Student: The target is a DUF4440 domain-containing protein from Nocardia.

Target sequence: MVMHASENTGNPVDGNPADPSPTEIEFLQWRALSAGDGAEFYDHATASDAVFAVPSPHASLSRRIMLNAVGEAPPIEAYQILEFHERSLGPDAHIVFYEMYQKRVGLDGIYAAISTVYIRRDNRWLMQYHQQTPLRRGSAEGVSR

Starting binder: HKFELTEEEKEVIWKALTGDEPLTDKDFEILISIFSRAARREAKKNPEVGKVVKSLAKQAREILNSNLSPEEKTAKAAKLVNKFLFYVPIQ

Structure prediction before any mutation:
């Protein structure tokens, strides 16, 4: 089912807001993007040297450029997270990866593959690497991604 | 079909996104050309997107013709470029 911007698409697992898990941070991301709070979210949730692999003229964006970009993004009005996966890479490293549908106000919806690597710094989890790769749906032969 | 950019056009987009140096008047003319060409293409597929992108071209021209400093012009152009990239998938 497609989730709308006004719906609660994620909950903290417990009542400890001081140390949200990577999965909790990932779900908060989509809530923040739906509320128009993306720049504030990434400012608090990302490592200072985080890298963003999103569609652009270059292979990746620095944190500063991504913060500027998200400030101009039309809000997410609906999204659906599909096939969510996560894996520990060690006590201070974690990866989440999933497919999702996302629709921004005024644009056609897209499906994308998402990967986010988290690192633990000073007893909190931060995004270190975030990748979004648009997917083609309905064409098994025309896309190699 | 993704919207194609030349290497020169990609470099101007990147220059605006980084803001490491001010955009020149030539850079602004390139941006206006990009936005205008994309607006005509997008209007055929989605008139609402075409209208937004056409507005970006108009705003870029207004910025170019303003009395703002090169740094201020570049910061405002960066906002237009960021918006453009959400509306127009590029190649």
């Amino acid at each position: 089912m497609v989730m709308h911007a006004s719906e609660n698409t994620g909950n903290p697992v417990d009542g400890n807001p001081a140390d949200p898990s990577p999965t909790e941070i990932e779900f908060l991301q989509w809530r923040a993007l739906s509320a128009g709070d993306g720049a504030e979210f990434y400012d608090h949730a990302t490592a200072s040297d985080a890298v963003f692999a999103v569609p652009s003229p270059h292979a990746s964006l620095s944190r500063r450029i991504m913060l500027n970009a998200v400030g101009e993004a039309p809000p997410i009005e609906a999204y659906q997270i599909l096939e969510f996966h996560e894996r520990s890479l060690g006590p201070d490293a974690h990866i989440v990866f999933y497919e999702m549908y996302q629709k921004r106000v005024g644009l056609d919806g897209i499906y994308a593959a998402i990967s986010t690597v988290y690192i633990r710094r000073d007893n909190r989890w931060l995004m270190q690497y975030h990748q979004q790769t648009p997917l083609r749906r309905g064409s098994a032969e025309g896309v190699s991604r | 079909h993704k919207f194609e950019l030349t290497e020169e056009e990609k470099e101007v987009i990147w220059k605006a996104l980084t803001g490491d140096e001010p955009l020149t008047d030539k850079d602004f003319e390139i941006l206006i050309s990009i936005f205008s060409r994309a607006a005509r293409r997008e209007a055929k597929k989605n008139p609402e997107v075409g209208k937004v992108v056409k507005s970006l071209a108009k705003q870029a021209r207004e910025i170019l013709n303003s009395n703002l400093s090169p740094e201020e012009k570049t910061a405002k152009a960066a906002k237009l470029v960021n918006k453009f990239l959400f509306y127009v998938p590029i190649q």

Tutor: Every structure and effect we discuss is a computer prediction, not a measurement.

Student: Would E11Q be a step backward for this binder?

Tutor: No, the prediction is more like standing still. Neither side chain at this helix 1 position keeps hold of the target. The starting binder remains our reference, the best design so far.

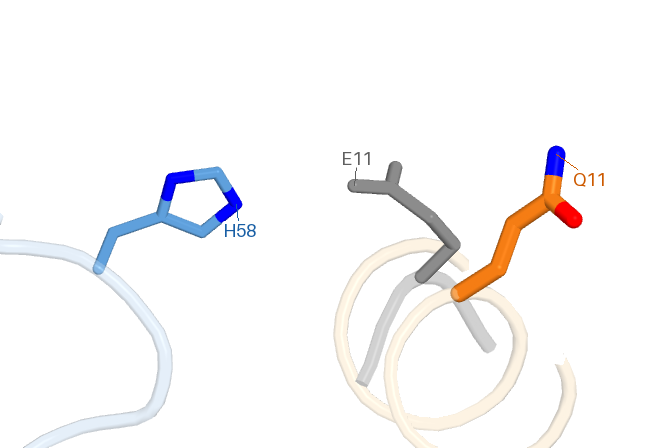
E11Q near target H58, with the old side chain gray, the new one orange and the target blue. Here and below, any dashes link polar atoms that lie close in one sampled model; a bond that most other predictions lack is treated as absent in the text.

Student: Does N82Y+F86Q+Y87Q improve the fit to the target?

Tutor: No, predicted binding worsens sharply. In the reference, these helix 4 residues cover target A69, E72, A73, P74, R104 and L107. The mutant cannot be placed reliably. Trading two aromatic rings for polar amides may spoil that packing, though N82Y could contribute.

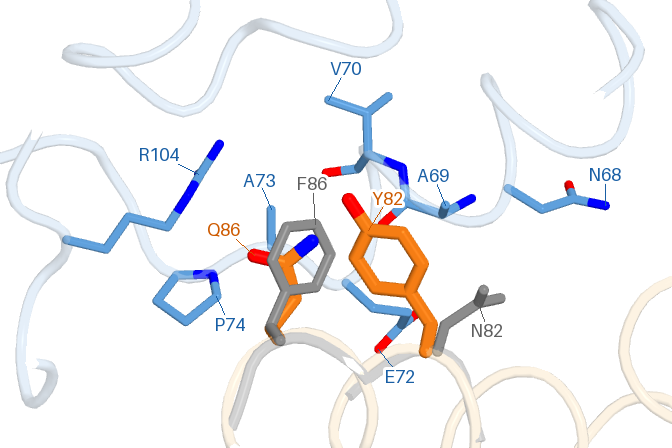
F86Q and N82Y on the reference pose, near target A69, E72, P74 and R104.

Student: True or false: D20Q and the reference bind about equally?

Tutor: False; the mutant is predicted to bind worse. The binder's loop residue D20 forms a salt bridge with target R64. Neutral glutamine only grazes that arginine, so the charge probably matters.

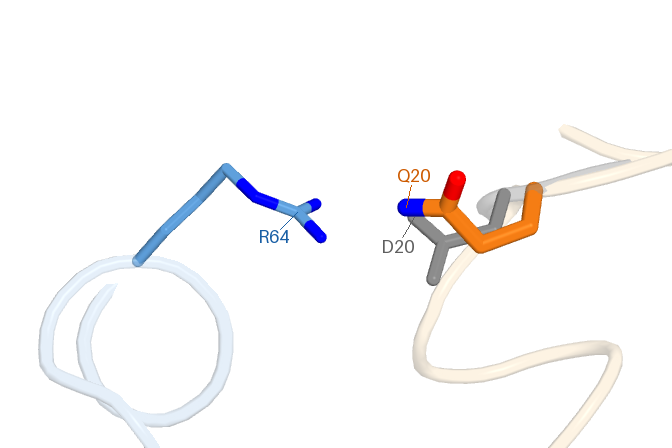
D20Q beside target R64.

Student: Is binding impaired by D20M+K79R+F86R?

Tutor: Yes, severely in the prediction, and no dependable pose emerges. The edits remove the acid facing target R64, alter the lysine against target E72, and put a charge where a ring lay on target A69, A73 and P74. Their effects can't be separated.

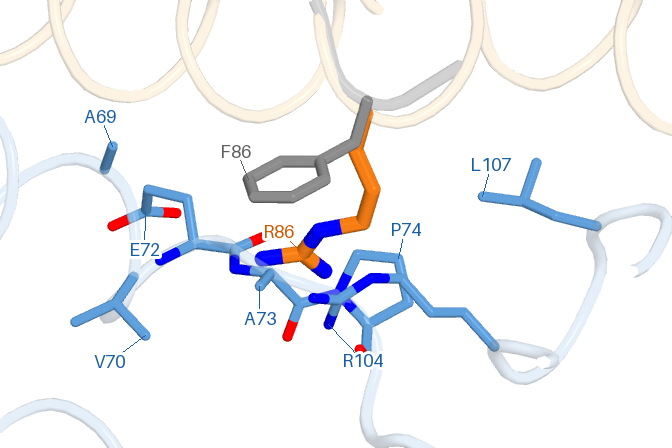
F86R on the reference pose, among target A69, A73, P74 and R104.

Student: I'm curious whether D20Q+F86V+I90F holds the target more firmly.

Tutor: No, far less firmly as modelled, with its placement uncertain. D20Q is already costly alone. Valine may also cover too little of the surface under binder F86, while phenylalanine adds bulk where binder I90 met target P57.

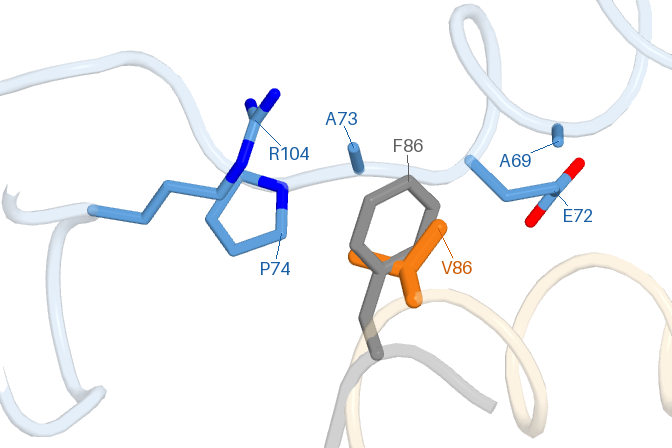
F86V near target A69, A73, P74 and R104.

Student: Would Y87L be a step backward?

Tutor: Yes, predicted binding falls steeply, leaving no trustworthy pose. The tyrosine rests on target P74 and L107. Leucine is hydrophobic too, so reach or shape seems to count here.

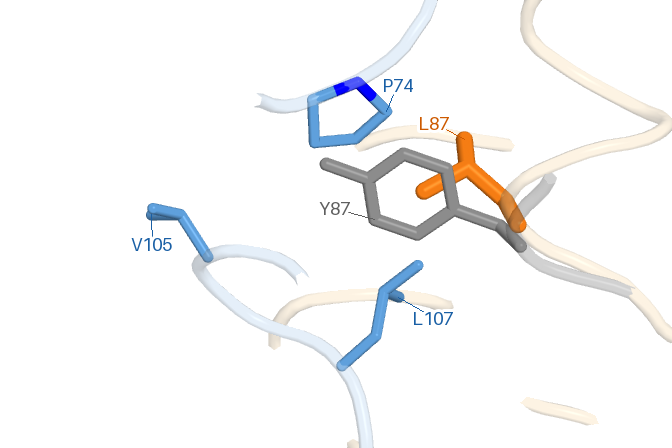
Y87L near target P74, V105 and L107.

Student: Does E11Q+W14Q+T18D improve complementarity?

Tutor: No, predicted binding worsens. In helix 1, position 11 still has no lasting contact, and 18 keeps its backbone hydrogen bond to target R64. Binder Q14 hydrogen-bonds to target H58 but loses tryptophan's packing against L61 and I65, a plausible cause that isn't tested alone.

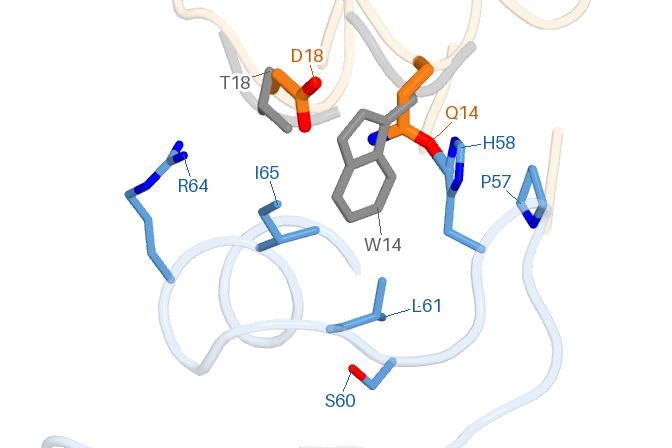
W14Q and T18D near target H58, L61, R64 and I65.

Student: Claim: D20Y binds about as well as the reference. True or false?

Tutor: False; it is expected to bind far worse, and its pose is unresolved. Tyrosine cannot form the salt bridge with target R64. Since it fares worse than glutamine, its bulk may suit this loop poorly too.

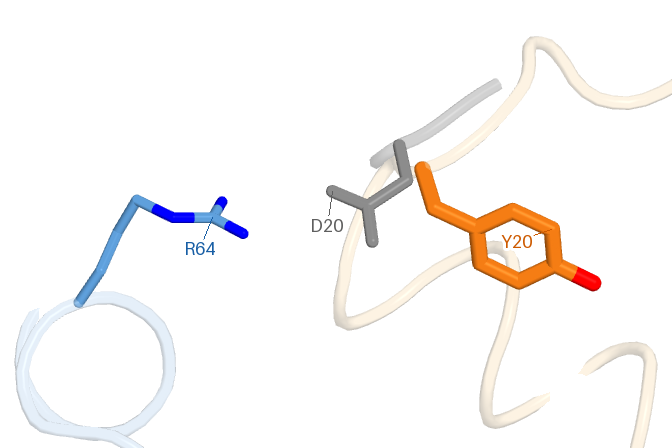
D20Y on the reference pose, beside target R64.

Student: Is binding impaired by Y87M?

Tutor: Yes, predicted binding suffers, though less than with leucine. Methionine still meets target L107 but loses P74, and binder F86 slips off target E72. A flexible chain perhaps replaces part of the ring's reach.

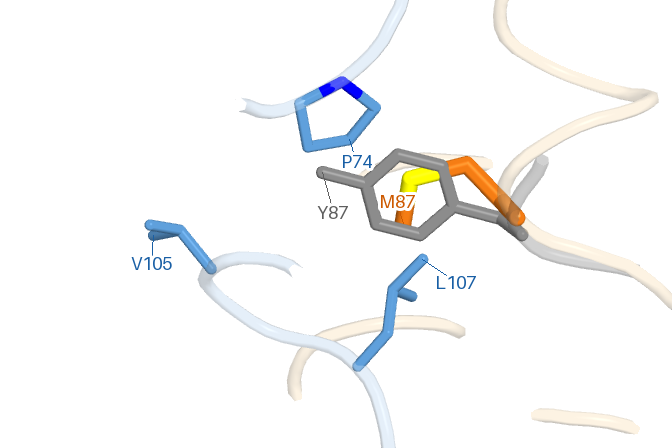
Y87M near target P74, V105 and L107.

Student: I wonder whether I13M leaves the target more firmly bound.

Tutor: Yes, far more firmly by prediction, and it becomes the reference. Isoleucine in helix 1 only brushes target P57, whereas the longer methionine settles against it. Binder K10 now reaches that proline too, while binder E11 and W14 hydrogen-bond to target H58, suggesting a better-seated helix.

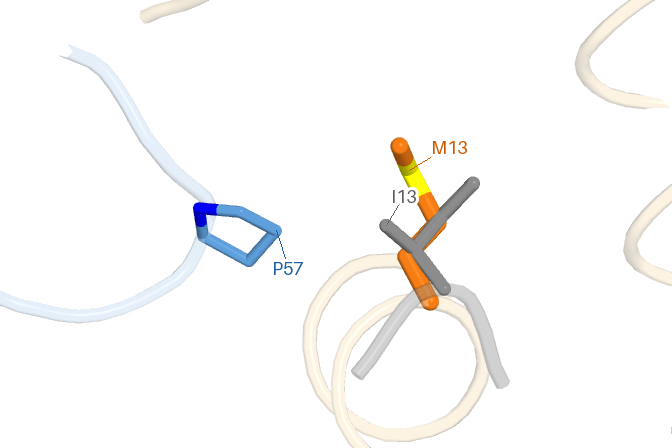
I13M beside target P57.

Student: Would T18V+E48N+K79E set the binder back?

Tutor: Yes, modelled binding is much worse, with no credible pose. Binder K79 has a salt bridge with target E72, which glutamate would probably repel. But T18, with its backbone hydrogen bond to target R64, changes too, as does helix 3's E48, which has no stable target contact.

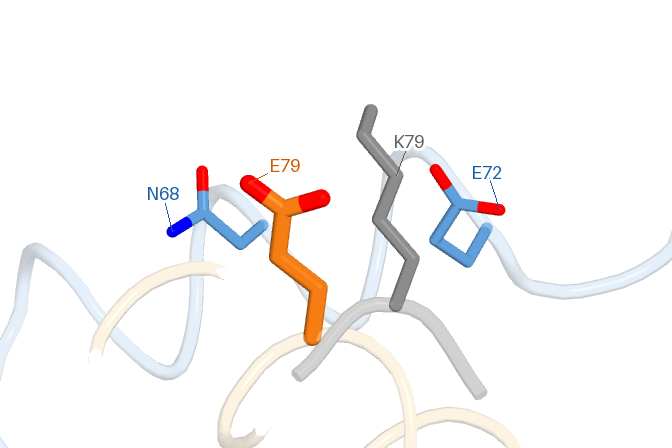
K79E near target N68 and E72.

Student: Does K10R improve the interface?

Tutor: Yes, predicted binding improves, and K10R joins I13M in the reference. Arginine keeps this helix 1 position against target P57 and adds a hydrogen bond to its backbone. Its guanidinium group is well suited to donating to a carbonyl.

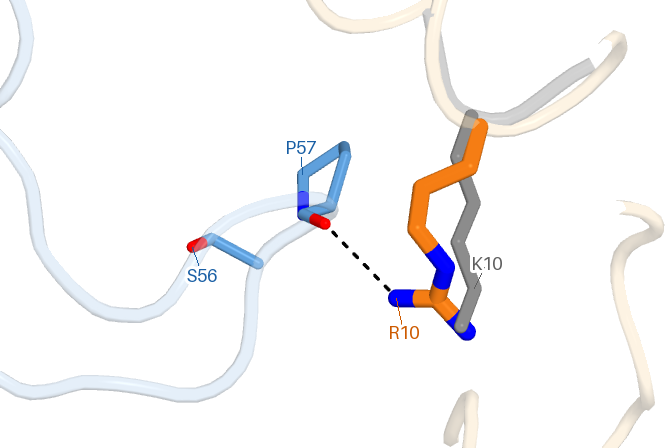
K10R beside target S56 and P57.

Student: True or false: L85M and the reference bind about equally?

Tutor: True, as computed, so the reference stands. Methionine in helix 4 touches target S56 as well as P57, but binder F86 loses target E72. The gain and loss may cancel.

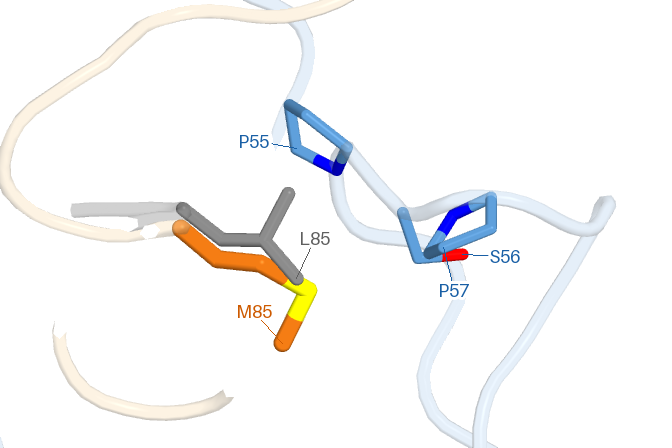
L85M near target P55, S56 and P57.

Student: Does R10M+K83H+Y87F impair binding?

Tutor: Yes, greatly in the prediction, which finds no convincing arrangement. Methionine lacks arginine's hydrogen-bonding group for target P57, and phenylalanine drops the hydroxyl from the ring on target P74 and L107. Binder K83 only skims target E72, but no single edit can be blamed.

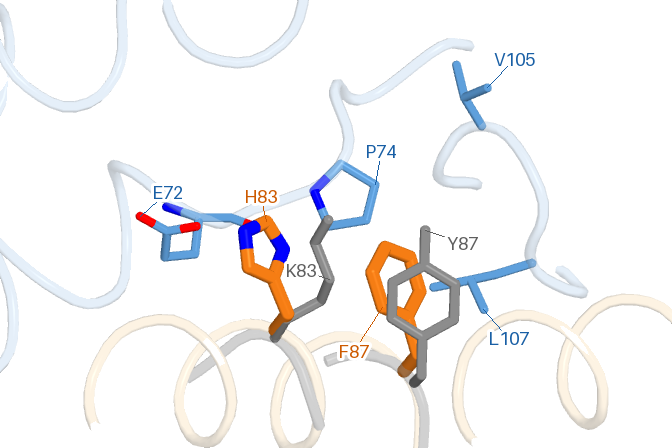
Y87F and K83H on the reference pose, near target E72, P74 and L107.

Student: I'm curious whether K2Y+M13I+P89Y gives a firmer hold.

Tutor: Yes, a firmer one is predicted, making this the reference. Binder positions 2, in a loop, and 89, in helix 4, previously had no persistent contact. Now Y2 lies on target P55, and Y89 on target P55, S56 and P57. Aromatic rings often stack well on prolines, which may help.

Meanwhile position 13, isoleucine again, moves from target P57 to H58. The pose shifts: binder L5 and L17 reach target P57 and I65 respectively, and R10 gains a backbone hydrogen bond to target H58 as E11 and W14 lose their bonds to it. The credit belongs to the combination.

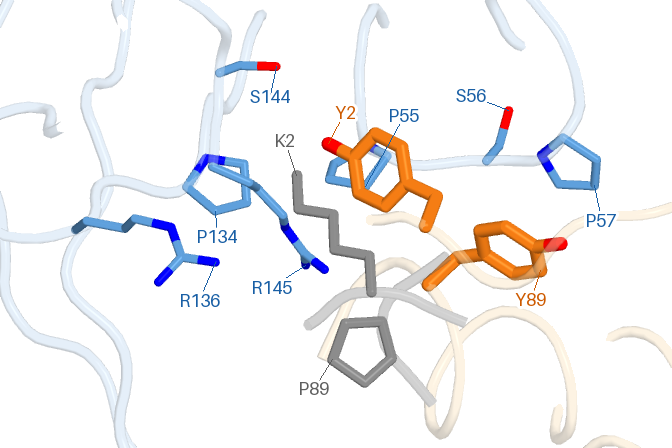
P89Y and K2Y near target P55, S56 and P57.

Student: Would D20P+K45R+Q91K be a step backward?

Tutor: Yes, predicted binding worsens. Binder positions 20 and 45 lose faint contacts with target R64 and D108, while 91 keeps its backbone hydrogen bond to target R104. Elsewhere, binder R10 and I13 let go of target H58, which may outweigh new packing by helix 4.

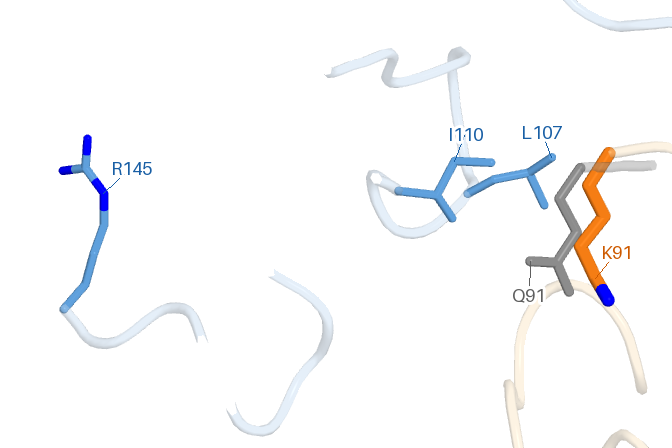
Q91K near target L107, I110 and R145.

Student: Does R10Y improve complementarity?

Tutor: No, computed binding worsens. Tyrosine lies against target P57 and H58 and hydrogen-bonds to the latter, yet binder I13, V49 and N82 lose contacts with target H58, L107 and N68. New hydrogen bonds appear elsewhere too, so the contacts don't clearly explain the decline.

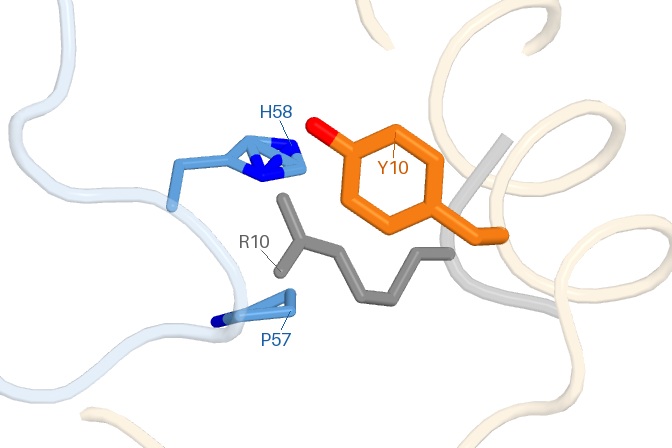
R10Y beside target P57 and H58.

Student: Claim: L85Y and the reference bind about equally. True or false?

Tutor: False; it is predicted to bind far worse. Leucine touches target S56, while tyrosine reaches P57, H58 and L61. The ring may compete with helix 1: it hydrogen-bonds to target H58 as binder R10 and I13 lose that residue. Binder Q91 also loses its bond to target R104.

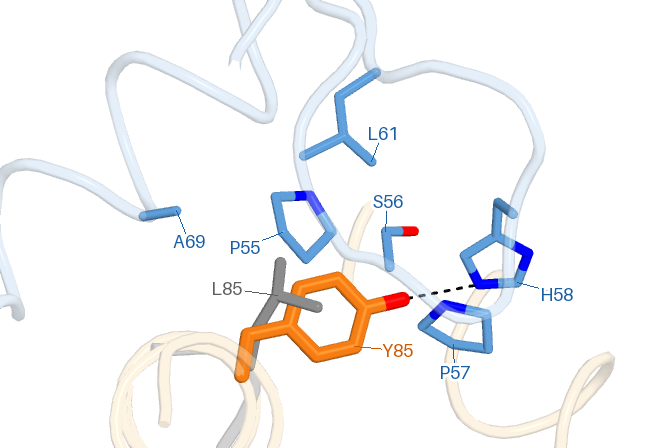
L85Y among target S56, P57, H58 and L61.

Student: Is binding impaired by Y2F+K45S+L85I?

Tutor: Yes, heavily, as modelled. Binder F2 still meets target P55, but I85 moves from target S56 to P57, and S45 in helix 2 loses a marginal contact with target D108. Binder N46's hydrogen bond to D108 goes too, as does the hold of R10 and I13 on target H58. Those indirect losses may matter, whichever edit causes them.

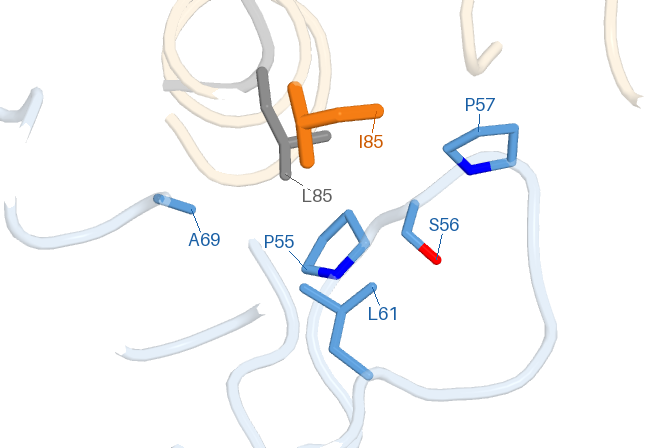
L85I near target S56, P57 and L61.

Student: Which design comes out best overall?

Tutor: The one carrying K2Y+K10R+P89Y, with I13M reversed. It is predicted to bind far better than the start, with a confidently modelled interface.

Final binder: HYFELTEEEREVIWKALTGDEPLTDKDFEILISIFSRAARREAKKNPEVGKVVKSLAKQAREILNSNLSPEEKTAKAAKLVNKFLFYVYIQ

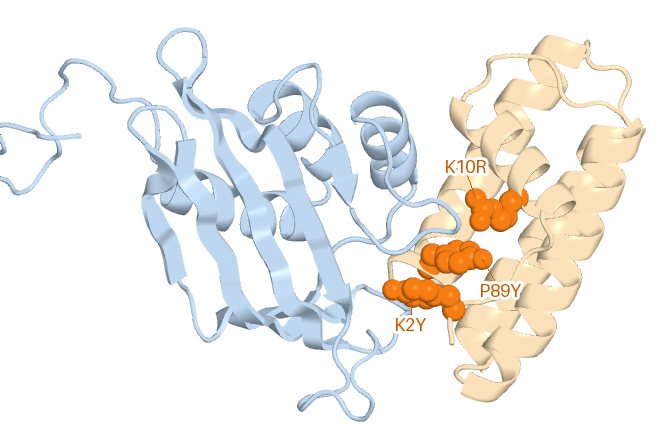
The final complex, with the target pale blue, the binder pale orange and side chains that differ from the start as orange spheres.

Student: So what does this target want from a binder?

Tutor: The predictions favor covering the target's loop from P55 to H58, with tyrosines at binder positions 2 and 89, supported only in combination, and arginine at 10. Methionine at 13 helps in the earlier pose, but the best design does without it.

They also favor keeping the binder's large aromatics: W14 on target H58 and I65, F86 on target A69, V70, A73 and R104, and Y87 on target P74 and L107. The evidence is most direct for Y87. Binder K79 pairs with target E72, and aspartate remains preferred at 20, although its salt bridge with target R64 has faded in the final pose.

They disfavor leucine or methionine at 87, tyrosine at 10, 20 or 85, and probably an acid facing target E72. Extra contacts from one side chain seem a poor trade when its neighbors lose theirs, especially around target H58.